The target is a DUF433 domain-containing protein.

Target sequence: MTFPRITIDPEVMGGAPCVRQSRVPVATLLAMMAEGMSVTDILTDLPFLDEEDLAEVLNFAADAVRDRAAR

Starting binder: SSYEKKIKYLIRAFKKIIKRVEKRIKKLKKDKDMDKKEKKQAIKFGELLLKALYNLVDYLQELLEDEDEDVDPAEIKMMVVLMMAFEQILEDN

Predicted complex (target, then binder):
């Protein structure tokens, strides 16, 4: 699967996957959701993101877990 | 394996989430009063969630059927985090 909204750049956050050209790591968004922040709360705090960004974060994480197991 | 019960629980939890998303998509498709652009975006969002959820359920089912019983505890923790994230993302949608 491809993730056009996810950027991996060694110069940004130590190479951690981030959403687009932002400095917001995928892991941070996952933690925000898991700690009880709603879509509305997240998008209010980070208004440059949209719902598709959040859906792609979840798809990226799902793919990463499965890819690790396949090894 | 020591993780078999946790994996079965996660499968059940993700399947419940899948049912909620599928029901929401069906409701959206029947809504004749909602703005067409908003409806299309909401349906697309739900379909993207289903793609991830089906992938996770398929993987968890493979773990149950794998004769290798060594499951990494970190993977189980990530699955719980994902379950919680999916539940929260649905609270608004």
């Amino acid at each position: 699967m491809t993730f056009p909204r996810i950027t991996i750049d060694p110069e940004v956050m130590g190479g951690a996957p981030c959403v687009r050209q932002s400095r917001v790591p995928v892991a941070t968004l996952l933690a925000m959701m898991a700690e009880g922040m709603s879509v509305t709360d997240i998008l209010t705090d980070l208004p440059f993101l949209d719902e598709e960004d959040l859906a792609e974060v979840l798809n990226f994480a799902a793919d990463a877990v499965r890819d690790r197991a396949a090894r | 394996s020591s993780y078999e019960k946790k994996i079965k629980y996660l499968i059940r939890a993700f399947k419940k989430i899948i049912k909620r998303v599928e029901k929401r998509i069906k409701k959206l498709k029947k809504d004749k009063d909602m703005d067409k652009k908003e409806k299309k975006q909401a349906i697309k969002f739900g379909e993207l969630l289903l793609k991830a959820l089906y992938n996770l359920v398929d993987y968890l089912q493979e773990l149950l059927e794998d004769e290798d019983e060594d499951v990494d505890p970190a993977e189980i923790k990530m699955m719980v985090v994902l379950m919680m994230a999916f539940e929260q993302i649905l609270e608004d949608n």

All structures and effects on binding described here were computed, and none has been tested experimentally.

## Trial 1: M78Q

The binder's Met78, in helix 3, rested against the target's Val65. With glutamine tried in its place, binding held steady, per the model. Gln78 kept the Val65 contact and added a hydrogen bond to the target's Arg68, which may only have offset the loss of a greasier side chain. The starting design remained the baseline.

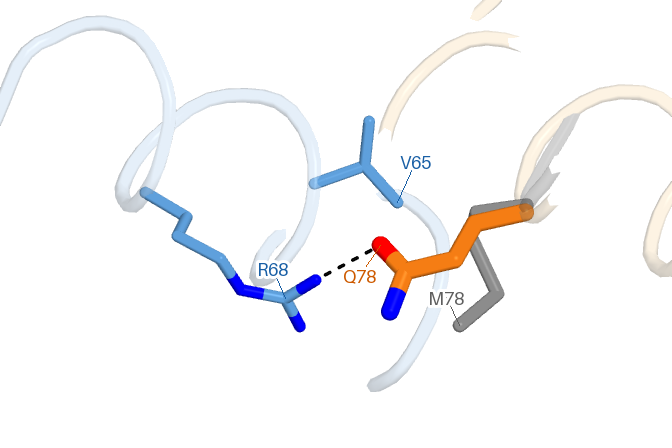
M78Q beside the target's Val65 and Arg68, with the old side chain in gray, the new one in orange and target residues in blue. In every panel, a dashed line is a polar contact in that particular model; the discussion ignores those that don't recur across predictions.

## Trial 2: A85I+D92N

In helix 3, the binder's Ala85 touched the target's Met33, while Asp92, in the tail, hydrogen-bonded to the target's Ser38, Val39 and Thr40. With A85I+D92N, the predicted association seemed to hold. Ile85 reached both Met33 and Ala34, but the binder's Met84 lost Ala34, and Asn92 merely leaned on Ser38. Gains and losses may have canceled, and neither mutation was kept.

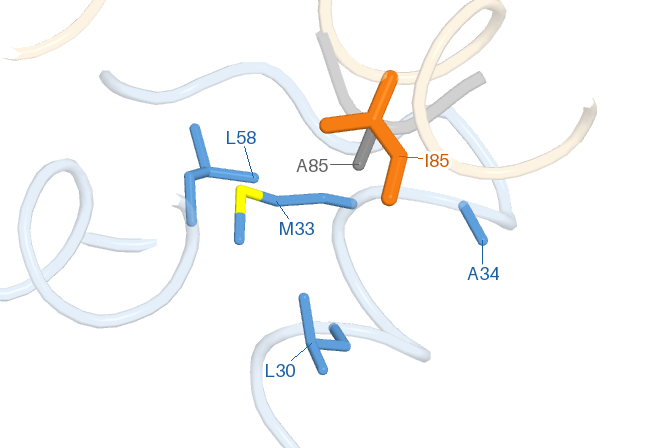
A85I with the target's Leu30, Met33, Ala34 and Leu58.

## Trial 3: D92Q

Here the binder's Asp92 changed alone, with its hydrogen bonds to the target's Ser38 and Thr40 side chains and the Val39 and Thr40 backbone at stake. Carrying D92Q, the binder formed a predicted interaction that matched the baseline's. Gln92 touched and hydrogen-bonded to Ser38 only, suggesting that the wider network added little. The baseline stayed.

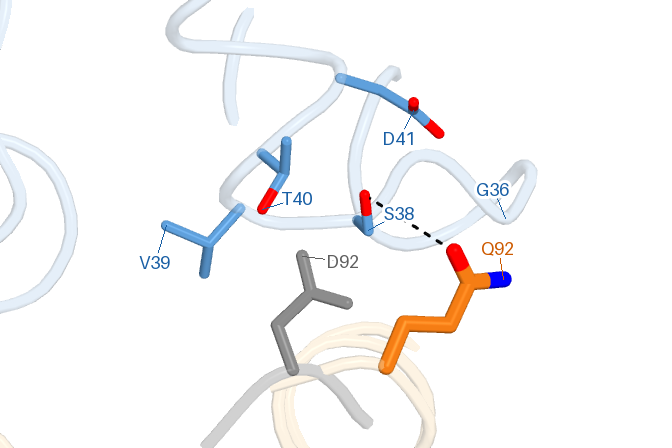
D92Q near the target's Gly36, Ser38, Val39, Thr40 and Asp41.

## Trial 4: E75V

The binder's Glu75, in helix 3, only grazed the target's Arg68 and Ala69. When valine was tried, binding rose, per the model. Val75 settled against Ala69, whose methyl group probably suits a compact hydrophobic neighbor better than a carboxylate that had found no steady partner. E75V entered the baseline.

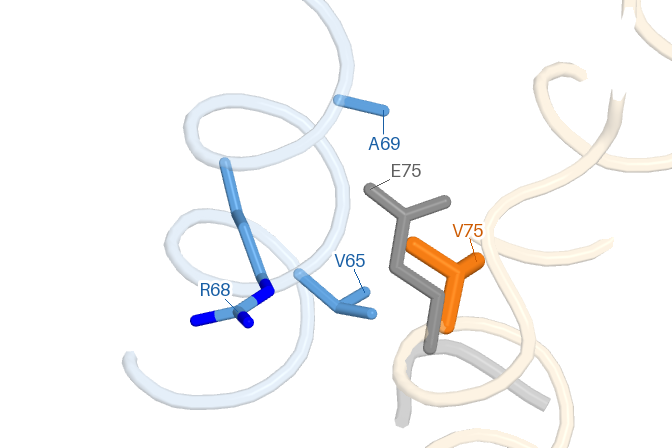
E75V with the target's Val65, Arg68 and Ala69.

## Trial 5: A85G

The methyl group of the binder's Ala85 lay against the target's Met33. With A85G, the predicted association deteriorated sharply. No reliable bound arrangement emerged, so there were no new contacts to read. Glycine removes the side chain and tends to destabilize helices, and either effect could have undermined this part of helix 3. Alanine stayed.

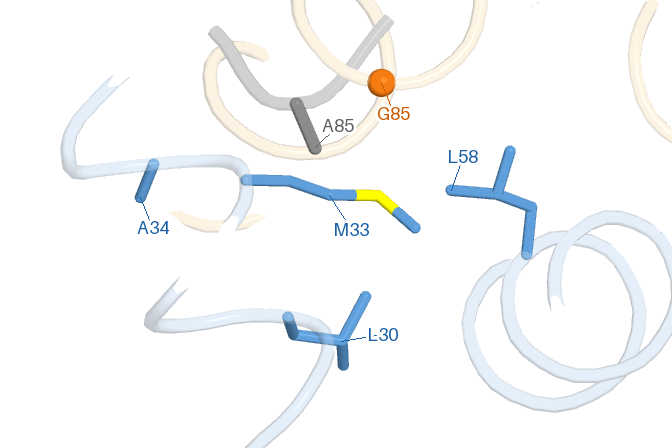
A85G with the target's Leu30, Met33, Ala34 and Leu58.

## Trial 6: E62D

In helix 2, the binder's Glu62 formed a salt bridge with the target's Arg66. Carrying E62D, the binder had a weaker predicted interaction than the baseline. Asp62 still made the bridge, so the contacts alone did not explain the decline. Aspartate's shorter reach or poorer fit in a helix may have mattered. Glutamate was retained.

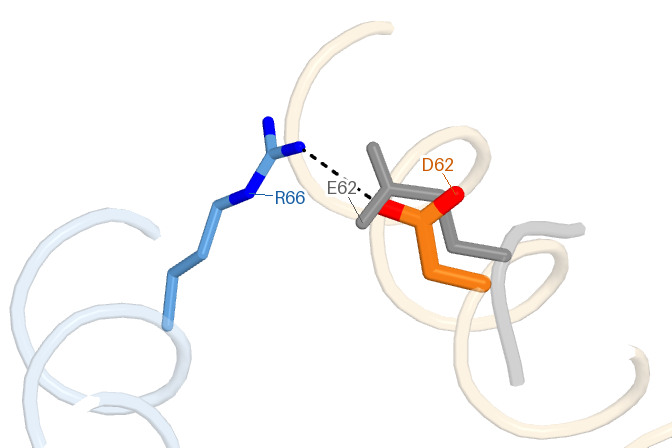
E62D and the target's Arg66.

## Trial 7: N93D

Asn93, the binder's last residue, had no stable contact with the target. Aspartate was tried, and modeled binding was about the same. Asp93 found no partner either, so the added charge probably just faced solvent. The mutation was not kept.

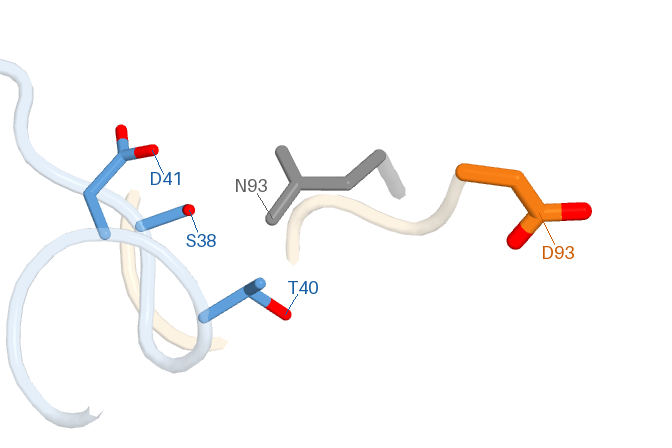
N93D with the target's Ser38, Thr40 and Asp41.

## Trial 8: L48R

The binder's Leu48, in helix 2, sat against the target's Ala55 and made a hydrogen bond involving backbone with the target's Asn59. With L48R, the predicted association worsened greatly. The model could no longer place the binder with confidence. A long, charged arginine was likely a poor substitute for leucine against that small nonpolar surface, even with the target's acidic Glu52 and Glu56 nearby. Leucine stayed.

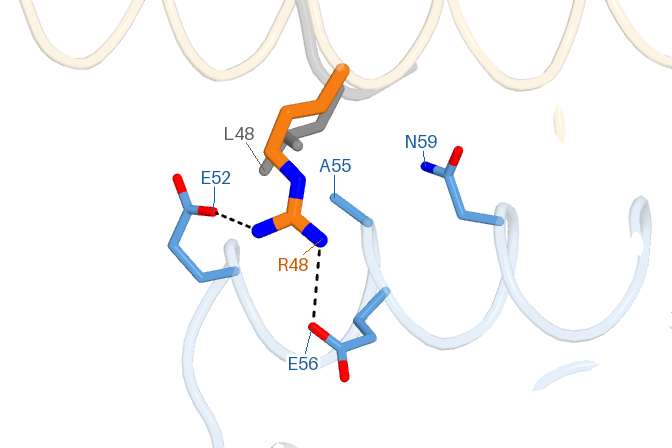
L48R among the target's Glu52, Ala55, Glu56 and Asn59.

## Trial 9: D58Y

The binder's Asp58, also in helix 2, was salt-bridged to the target's Arg66. Carrying D58Y, the binder was predicted to interact more weakly than the baseline. Tyr58 hardly reached Arg66, and the binder's Asn55 lost its hydrogen bond to that arginine too. The bulky ring may have disturbed the polar contacts around Arg66, beyond simply removing a charge. The mutation was dropped.

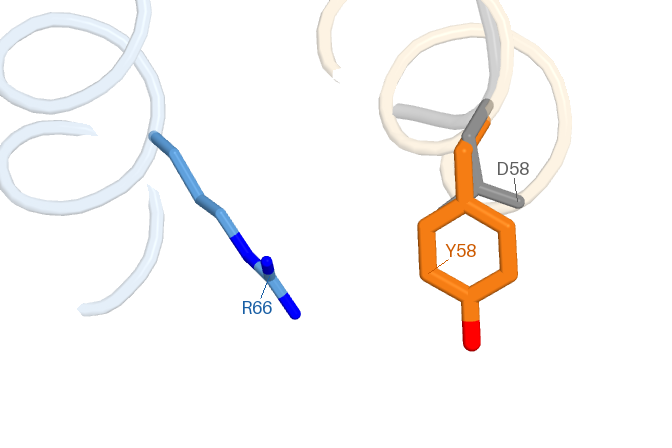
D58Y and the target's Arg66.

## Trial 10: K51Q+Q88N

The binder's Lys51, in helix 2, touched the target's Met1, while Gln88, in helix 3, lay against the target's Met33 and Gly36. When K51Q+Q88N was tried, binding rose substantially, per the model. Gln51 kept the Met1 contact. Asn88 stayed against Gly36 and hydrogen-bonded to the backbone of Met33 and Ala34.

Backbone carbonyls near the end of a helix often lack partners, and the shorter amide may have been well placed to meet those of the target. Neither mutation was tested alone, however, so the credit belonged to the pair. Both joined the baseline.

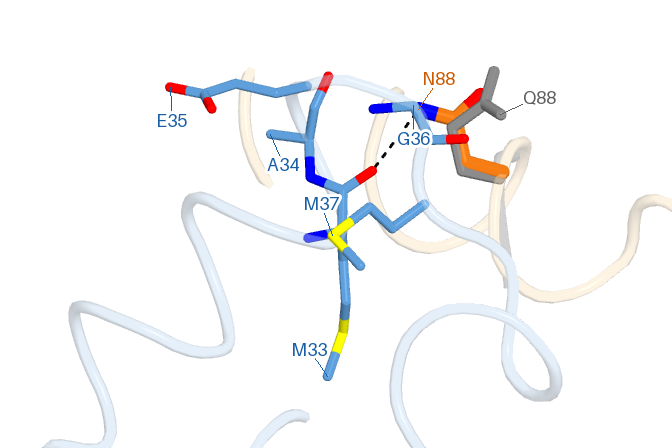
Q88N with the target's Met33, Ala34, Glu35, Gly36 and Met37.

## Trial 11: A52L+F86L

In helix 2, the binder's Ala52 sat against the target's Asn59, with a hydrogen bond involving backbone. In helix 3, Phe86 rested on the target's Leu58. With A52L+F86L, the modeled association fell off steeply.

Leu52 touched Leu58 and Asn59 but lacked the hydrogen bond, and Leu86 only brushed Leu58. The binder's Leu48 lost its bond to Asn59, its Leu49 left the target's Ala55, and its Asn55 lost a bond to the target's Asp63. Meanwhile, the binder's Val75, Val81 and Leu82 picked up contacts with the target's Ala69, Leu30 and Ala62, respectively. Extra bulk at 52, reduced bulk at 86, or both may have shifted how the helices sat. Neither mutation was kept.

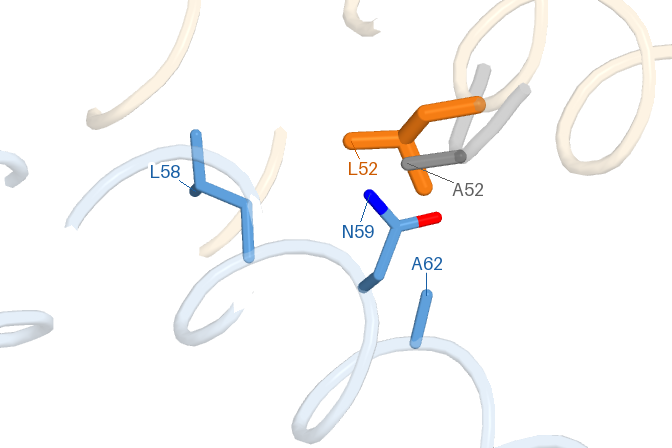
A52L with the target's Leu58, Asn59 and Ala62.

## Trial 12: D33K

Asp33 lay in a binder loop and made no lasting contact with the target. Carrying D33K, the binder matched the baseline in predicted strength. Lys33 made no contact either, and was presumably too far away for the charge reversal to matter. The baseline was unchanged.

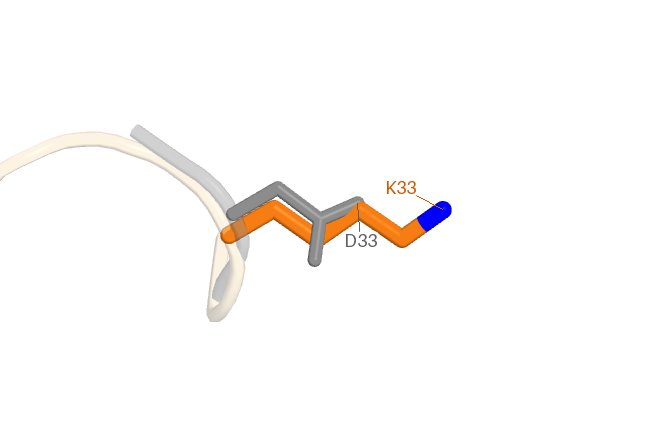
D33K, with no target residue close enough to draw.

## Trial 13: D92S

In the current baseline, the binder's Asp92 no longer held any steady contact with the target. Serine was tried, and computed binding stayed level. Ser92 was likewise unengaged. Together with the earlier asparagine and glutamine variants, this suggested that the interface depended little on this side chain. The mutation was not adopted.

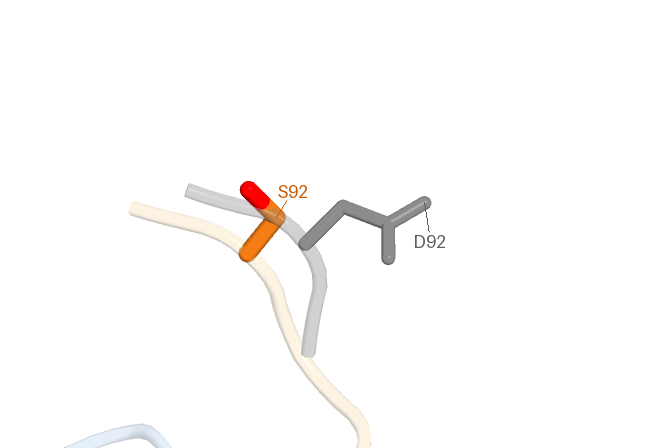
D92S, with no target residue near enough to show.

## Trial 14: Y59T

The binder's Tyr59, in helix 2, lay across the target's Arg66 and Ala69. With Y59T, the predicted association improved. Thr59 scarcely touched either residue, but the binder's Asn55 gained contact with the target's Ala62, and its Val75 moved from the target's Val65 to Arg68 and Ala69. The binder's Asp58 lost its salt bridge to Arg66. Removing the large ring may have let the neighboring residues settle more favorably. Y59T was carried forward.

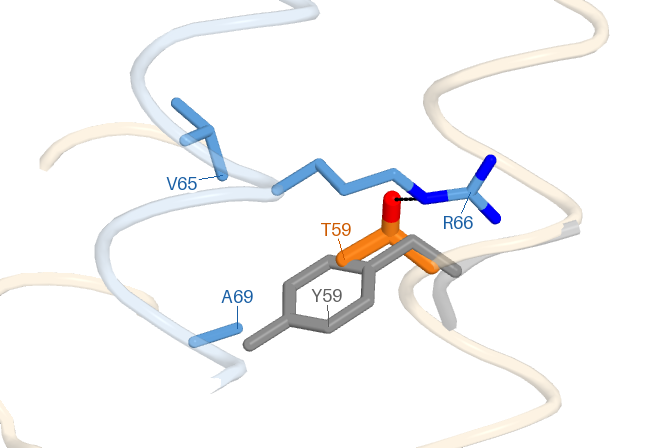
Y59T with the target's Val65, Arg66 and Ala69.

## Trial 15: I89D

The binder's Ile89, in helix 3, nestled against the target's Met33 and Val39. Carrying I89D, the binder had a far weaker predicted interaction than the baseline. The model found no dependable way to dock it. Pressing a carboxylate against those nonpolar side chains would likely cost both hydrophobic packing and the charge's contact with water. Isoleucine stayed.

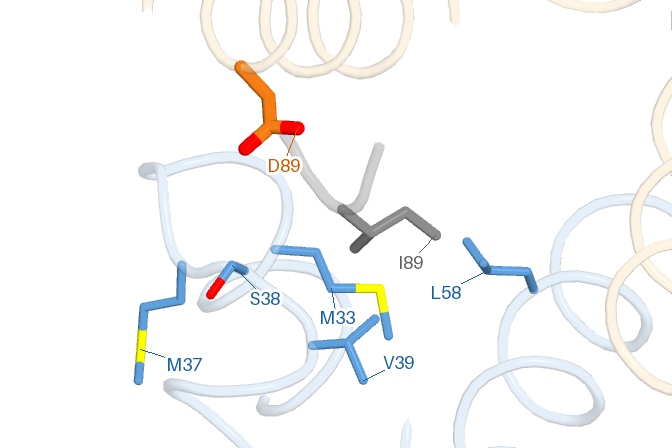
I89D, laid onto the earlier design's pose, with the target's Met33, Met37, Ser38, Val39 and Leu58.

## Trial 16: K44I+D58S

In helix 2, the binder's Lys44 lay against the target's Glu52 and formed a salt bridge with it, while Asp58 by now only skimmed the target's Arg66. When K44I+D58S was tried, binding held steady, per the model. Ile44 had little contact with Glu52, but Ser58 hydrogen-bonded to Arg66, and the binder's Thr59 also came to rest on that arginine. These changes may have balanced, or each may have mattered little. The pair was not kept.

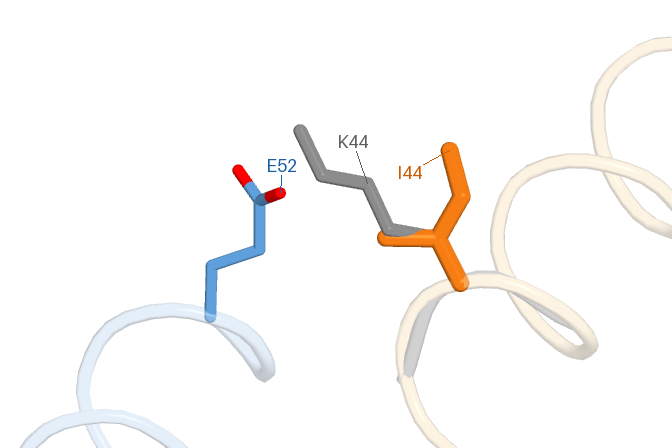
K44I and the target's Glu52.

## Trial 17: Y3L

Tyr3, in the binder's helix 1, had no consistent contact with the target. With Y3L, the predicted association seemed to hold. Leu3 also stayed clear of the target, which probably explains the lack of effect. The binder's Asn55 lost its hydrogen bond to the target's Asp63, at no evident cost. The baseline stood.

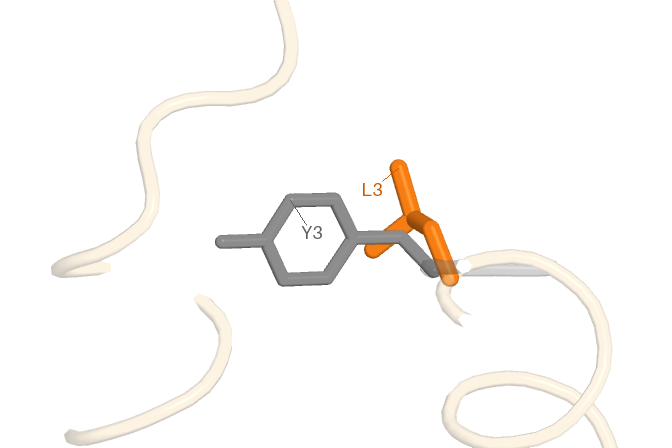
Y3L, with no target residue close enough to draw.

## The final design

The best design was the baseline set in trial 14, carrying K51Q+Y59T+E75V+Q88N. Its predicted binding was far better than the starting design's, and its interface was modeled with confidence.

Final binder: SSYEKKIKYLIRAFKKIIKRVEKRIKKLKKDKDMDKKEKKQAIKFGELLLQALYNLVDTLQELLEDEDEDVDPAVIKMMVVLMMAFENILEDN

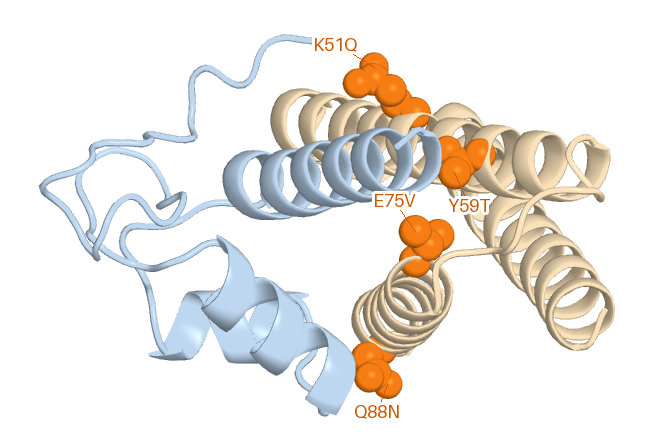
The final complex, with the target in pale blue, the binder in pale orange and the side chains that differ from the start as orange spheres.

## What this target wants

The predictions favored a largely hydrophobic face on binder helices 2 and 3. In helix 2, Phe45, Leu48 and Leu49 covered the target's Ala55, Ala52 met Asn59, and Leu56 met Ala62. In helix 3, Met78, Met79 and Leu82 covered the target's Ala61, Ala64 and Val65, Phe86 met Leu58, and Ala85 and Ile89 met Met33. Of these, positions 48, 85 and 89 were sensitive to single mutations: the models favored nonpolar side chains there, and arginine at 48, glycine at 85 and aspartate at 89 were each very costly. Small Ala52 with aromatic Phe86 was also strongly preferred to leucines at both sites.

Near the target's Arg66 and Ala69, the predictions favored compact side chains at binder positions 59 and 75, threonine and valine respectively, and disfavored tyrosine at 58. Glutamate suited position 62 better than aspartate for pairing with Arg66. The largest predicted gain came from Gln51 and Asn88 together, with Gln51 hydrogen-bonded to the target's Asn59 in the final model and Asn88 to the backbone of Met33 and Ala34.

The mutations tried at binder positions 3, 33, 92 and 93 made little predicted difference. Overall, the models favored preserving the nonpolar core and fitting the side chains around it, and an extra hydrogen bond alone did not guarantee a gain.